Editing an antibody Fv against the flagellar protein FliT

The target, FliT from Alcaligenaceae, possibly one domain of it: MLDTPPIVHRYQLIAELSGQMLKLAQANDWDSVISLSRQYCDAVEMLKPLTHLDSGDRAARKTLLTQILDDDARIRNLAAPEMARLGAMLGAMKRHQSVLEAYCNTQPASR

The starting antibody Fv: VH: EVQLVQSGPELKKPGASVKVSCKASGYTFTKYSMNWVRQAPGQGLEWMGWIVARTGEATYADDFKGRFVFSLDTSVSTAYLQISSLKAEDTAVYYCERGKRPSNWGQGTLVTVSS VL: DIQVTQSPSSLSASVGDRVTITCITSTDVHSIVNWYQQKPGKVPKLLISGTNRLQPGVPSRFSGSGSGTDFTLTISSLQPEDVATYYCLQIKAFDDTFGQGTKVEIK

In silico complex, binder last:
């Protein structure tokens, strides 16, 4: 059993998914990106009930969130020419971007 | 029709360098990544890494960090693999492969390193 | 350390047999798997992308399934032209990893 806090493990999962999606978007494999986007959105939804972090966890979260948000922006930029096929995925990612950006604000773990 | 045409076989001595080319046609070169895959004689496939054609950003698998360099020239739609300080264990067929979907493979380039 | 394990390493079967090749990824992070066929002396060919999407021109006797860490390639009725080595590729954020391959032969 890893001694990783559950919320940091969730960010690690989201970062892995966003990295896979970016690599596949760069390879123009949009069907795979769409397939993974469901898991990505599910993983982001699992963050909503998790609100507690200590100061060490904040640094790990910030690193992972920066990577996730950069991946997201790059995926969305690559997706623009494919809008008709990708519309549902992009809408879901935009909704979850607000959730992730809220965690990038450096609020105390007691929030 | 998408084609990836690689340069011809190379015979090199240990310590030399080699540059394999992979010329792409039939698609928008900057829209896809180019992957490199190695297959030593009688062995399985090894994923080496990829280069993003739009940006030139390369990513290498751990075993291929150092002596292996990916590059490209978008003006002629060509990707390159350069291997420096060649060793006998570098003897293999090297493939370029366009993305994961659709997947197109070069014909492979045999690099032989022997004294 | 992340390794992708295929089983079996080789198999021999009769024409018409159902063949199943298993790919086990070494992490519980959700993955997708591509499947490749390499006939002797030929370049590899993508059969299945995204775990279960059959590529154009690939016979429908090939199918892929799986989730989490367990993935399978199935040939529902083995044909003589299916003699090849089959590779799974685990898609990951920073590197992809091939399985060691499964050699399929006809008895």

The site is mostly helical, running from H9 to Q39 and taking in Q67, D71, R74, L78 and E82. It offers acidic, basic and polar side chains, with leucines among them. Binder residues carry H: or L: for the heavy or light chain and are numbered sequentially along each, while target residues have no prefix. All structures and binding changes here come from computation, and none has been measured in the lab. Each variant is built on and compared with the reference, the best design so far.

1. What does L:A93R do in CDR-L3, where the alanine rests against G19 and hydrogen-bonds to E16 through its backbone? Predicted affinity increases, and the variant becomes the reference. Arginine keeps those contacts, hydrogen-bonds to the backbone of A15, lies against Q67 and forms a salt bridge with D71. Next door, L:K92 gains a salt bridge with E16. A long, positive side chain probably pays by reaching an acid that alanine cannot.

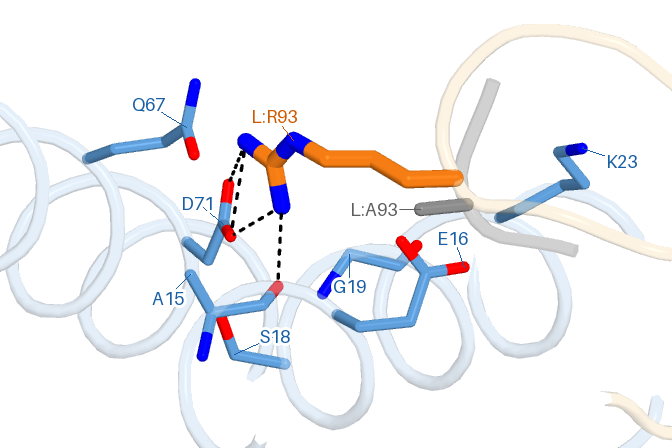
L:A93R beside A15, E16, G19, Q67 and D71, with the old side chain gray, the new one orange and target residues blue. Only one of the repeated predictions is pictured each time, with dashes for its possible hydrogen bonds; the text follows the consensus of the predictions, so the two can differ.

2. Can asparagine stand in for that arginine, with its reach to A15, Q67 and D71? L:R93N is predicted to be severely damaging. No reliable pose emerges, so new contacts cannot be read, but a short, neutral amide presumably cannot replace the bridge to D71.

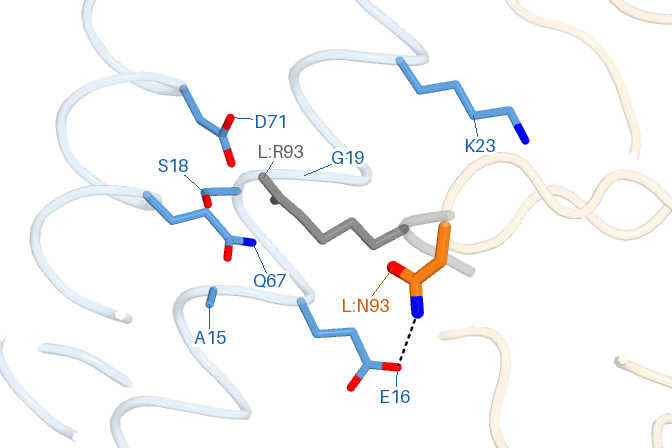
L:R93N with target residues including A15, E16, Q67 and D71.

3. What if L:K92E reverses the charge on the lysine that pairs with E16 and bonds to K23 through its backbone? Predicted affinity decreases sharply. The binder cannot be placed with confidence; a plausible cause is that an attraction to E16 becomes a repulsion between acids.

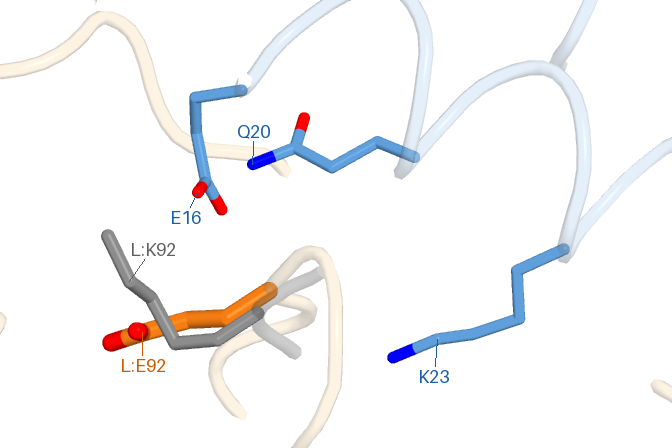
L:K92E with E16, Q20 and K23.

4. How do H:S33L and L:R93G fare together, replacing a CDR-H1 serine that hydrogen-bonds to the backbone of Q26 and the arginine that bridges to D71? The pair is predicted to be highly damaging. The binding pose is uncertain. Glycine removes the arginine's whole reach and leucine cannot hydrogen-bond through its side chain, but their effects cannot be separated.

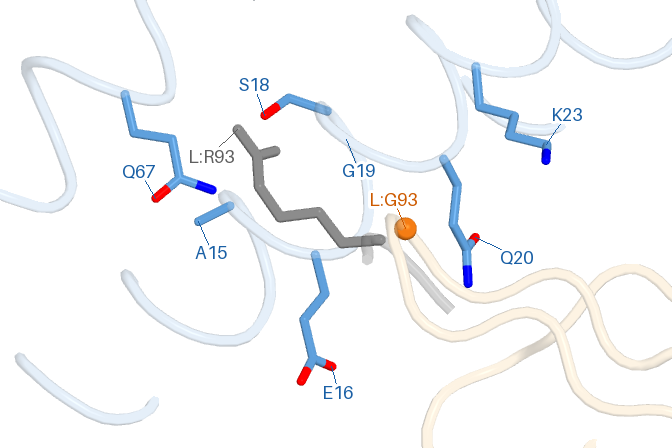
L:R93G with target residues including A15, E16, G19 and Q67.

5. Is glutamine, a longer amide than asparagine, enough to cover the arginine's contacts with A15, Q67 and D71? With L:R93Q, predicted affinity decreases steeply. Glutamine retains only the backbone bond to E16 and the contact with G19, and L:K92 loses its salt bridge. Polarity alone seems insufficient without arginine's length and charge.

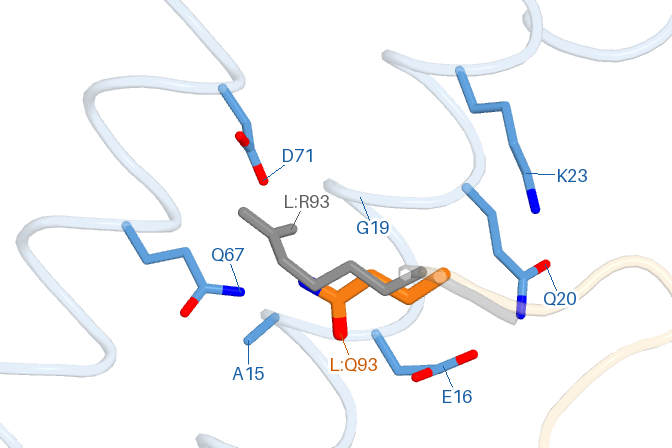
L:R93Q with target residues including E16, G19, Q67 and D71.

6. What follows when L:R53N replaces a CDR-L2 arginine that touches and hydrogen-bonds to S32, while L:R93E replaces the partner of D71? A large decrease in affinity is predicted. There is no trustworthy pose to inspect. Glutamate would bring negative charge near E16 and D71, which could be explanation enough, so the effect of L:R53N remains unknown.

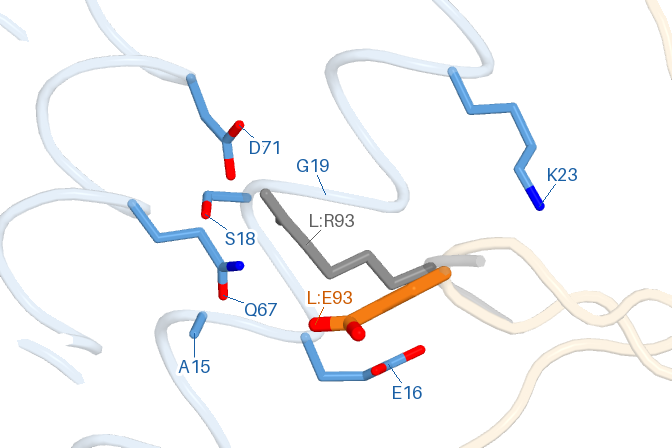
L:R93E, with the variant laid onto the earlier design's pose, near A15, E16, Q67 and D71.

7. Does L:D96 in CDR-L3 need its charge, given its salt bridge with K23? L:D96N, which keeps nearly the same shape, is predicted to be very damaging. Asparagine still hydrogen-bonds to K23, but L:H30 loses its backbone bond to Q20, L:K92 its bridge to E16 and L:R93 its contact with Q67. The charged pair may hold the surrounding loops in position.

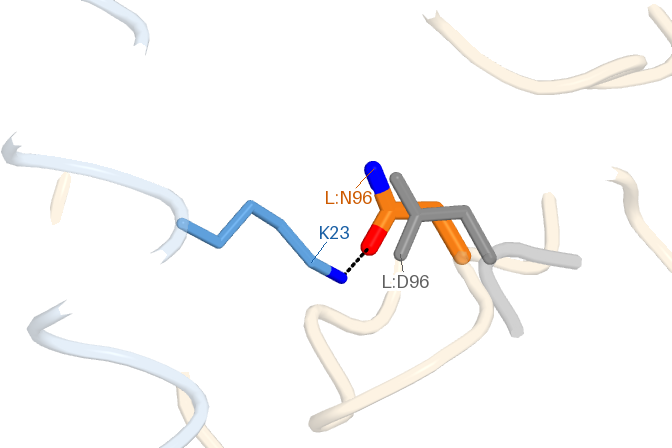
L:D96N with K23.

8. Could the broad ring of L:K92W replace the lysine's salt bridge with E16 and backbone bond to K23? Predicted affinity decreases greatly. Tryptophan lies against E16, L17, Q20 and L36, while H:W50 gains contact with Q26 and L:R93 a backbone bond to Q20. However, both lysine interactions go, as do the links from L:V29 to E16, L:H30 to Q20 and L:R93 to A15. The added packing apparently does not repay the lost charge pair and rearranged contacts.

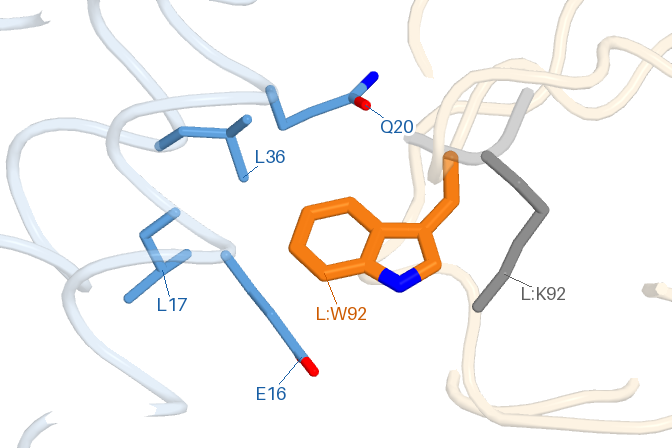
L:K92W, with the old binder laid onto the new pose, beside E16, L17, Q20 and L36.

9. What about L:R93Y, putting a large, polar aromatic where arginine reaches A15, Q67 and D71? This edit is predicted to be damaging, though less so than the amides. Tyrosine touches and hydrogen-bonds to E16 and makes a backbone bond to K23. CDR-L1 shifts its contacts too, with L:V29 leaving E16 for Q20 and L:I32 meeting L24. These may partly compensate, but the bridge to D71 is gone.

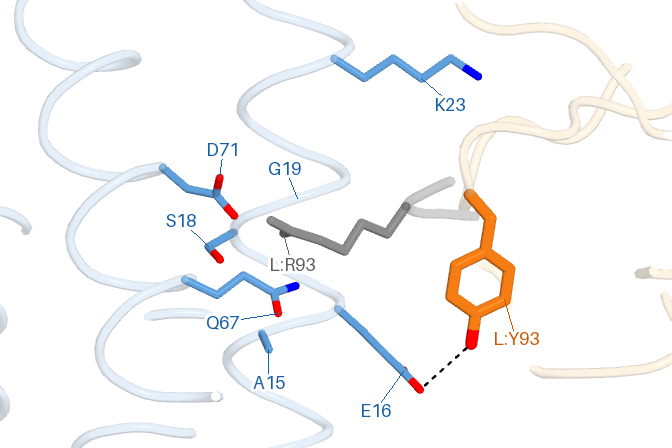
L:R93Y with target residues including E16, K23 and D71.

10. How does the heavy chain respond to H:S33V with H:R101H, where the serine hydrogen-bonds to the backbone of Q26 and the CDR-H3 arginine to that of N28? Predicted affinity decreases. Valine keeps the backbone-to-backbone bond and touches Q26 and A27, while histidine rests on D29 without the N28 bond. L:H30 also loses its backbone bond to Q20, and L:K92 its salt bridge. Lost polar contacts may be responsible, but neither edit can be singled out.

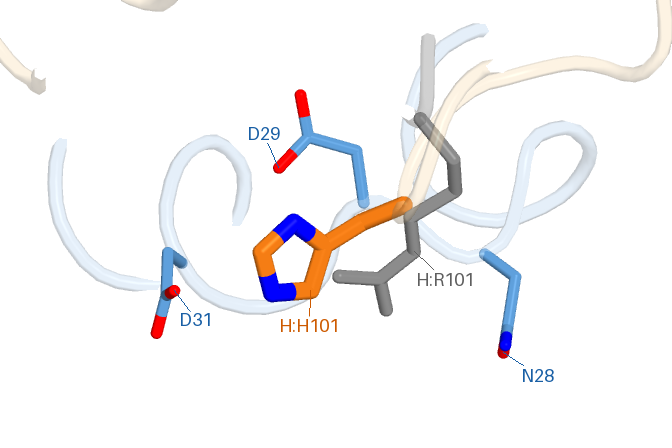
H:R101H, with the old binder laid onto the new pose, beside N28, D29 and D31.

11. What comes of H:Y32M with L:I32L, when the tyrosine touches and hydrogen-bonds to N28 and the isoleucine sits against L36? Together they are predicted to be strongly damaging. No dependable pose results. Methionine lacks the ring and hydroxyl, and leucine branches differently from isoleucine, so either could upset the fit.

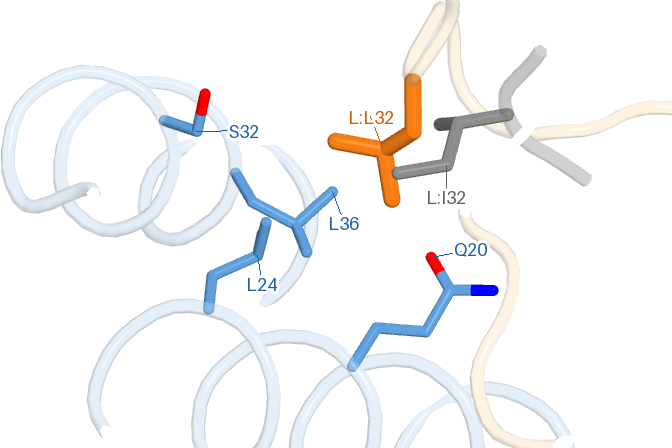
L:I32L with Q20, L24, S32 and L36.

12. And L:V29L with L:S31N in CDR-L1, where the valine touches E16 and the serine only grazes Q20? This pair is predicted to be advantageous, and both edits enter the reference. Leucine lies against H9, Q12 and L13, while asparagine makes no lasting contact with the target. Longer hydrophobic reach along the helix is an attractive explanation, although neither edit is tested alone.

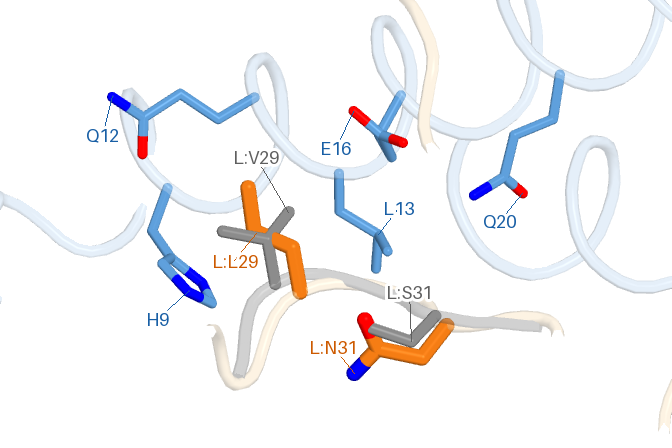
L:V29L and L:S31N with H9, Q12, L13, E16 and Q20.

13. What happens when L:F94D puts an acid in place of a phenylalanine that just brushes K23 and Q67? Predicted affinity increases, making this variant the reference. Aspartate has no stable target contact, but L:L29 and L:R93 now both pack against E16. Removing a little-used ring may let its neighbours settle; no direct contact of the aspartate explains the gain.

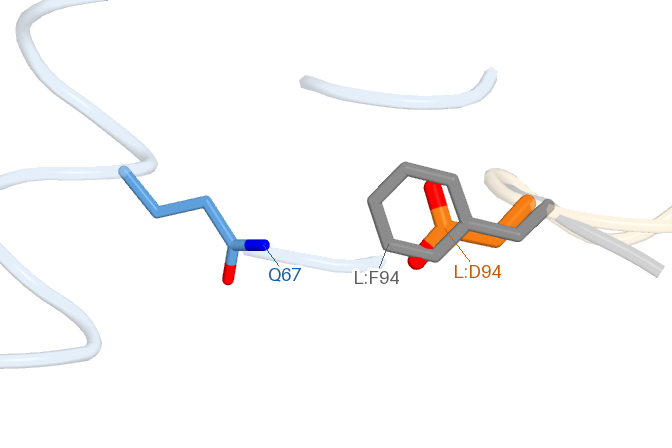
L:F94D with Q67.

14. Do H:M34I in CDR-H1 and H:A58T in CDR-H2 matter, when neither old residue keeps contact with the target? The pair is predicted to be tolerated, with little change, and the reference stays. The new residues make no sustained contact either, which probably accounts for the result.

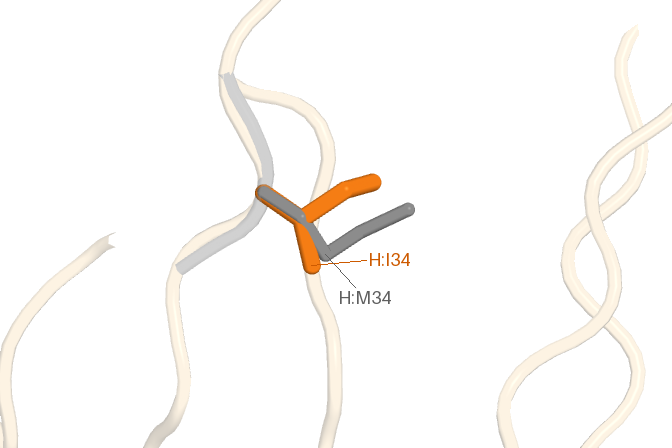
H:M34I, with no target residue close enough to be drawn.

15. What does H:S33T do, adding a methyl group to the serine that hydrogen-bonds to the backbone of Q26? Predicted affinity is about unchanged, so the edit is tolerated but not carried forward. Threonine packs against Q26 in place of the hydrogen bonds, suggesting that packing can substitute for them here.

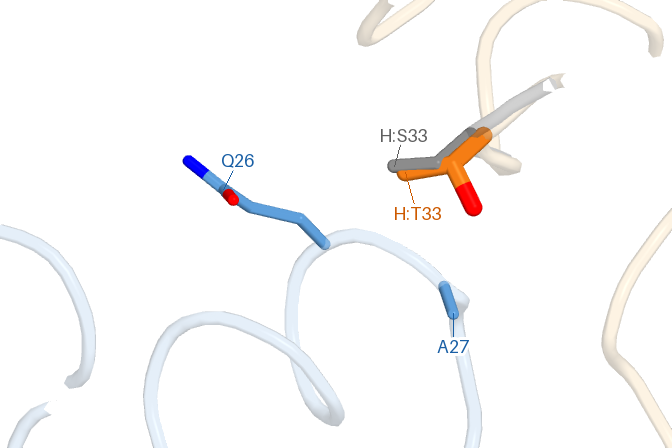
H:S33T with Q26 and A27.

The best design overall is variant 13, carrying L:V29L, L:S31N, L:A93R and L:F94D. Its predicted affinity is far above that of the start, though confidence in the modelled interface is only moderate.

Its sequence: VH: EVQLVQSGPELKKPGASVKVSCKASGYTFTKYSMNWVRQAPGQGLEWMGWIVARTGEATYADDFKGRFVFSLDTSVSTAYLQISSLKAEDTAVYYCERGKRPSNWGQGTLVTVSS VL: DIQVTQSPSSLSASVGDRVTITCITSTDLHNIVNWYQQKPGKVPKLLISGTNRLQPGVPSRFSGSGSGTDFTLTISSLQPEDVATYYCLQIKRDDDTFGQGTKVEIK

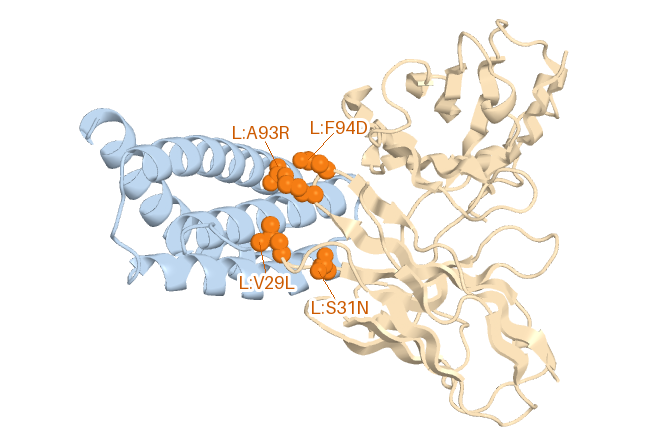
The whole final complex, with the target pale blue, the binder pale orange and side chains that differ from the start as orange spheres.

What, then, does this target want? The predictions favor matched charges on CDR-L3: lysine at L:92 for E16, arginine at L:93 reaching past A15 and Q67 to D71, and aspartate at L:96 for K23. They also favor aspartate over phenylalanine at L:94 and, as a pair, asparagine at L:31 with a leucine at L:29 that covers H9, Q12, L13 and E16.

Around this core, the modelled interface uses L:H30 at Q20 and Q39, L:I32 at L36, L:R53 at S32, H:Y32 at N28 and H:E57 at R74, although none is tested on its own. At H:33, either small hydroxyl side chain, serine or threonine, suits Q26. The predictions argue against neutralizing or reversing the charges at L:92, L:93 and L:96, against trading the first two for aromatic bulk, and against combining H:Y32M with L:I32L or H:S33V with H:R101H.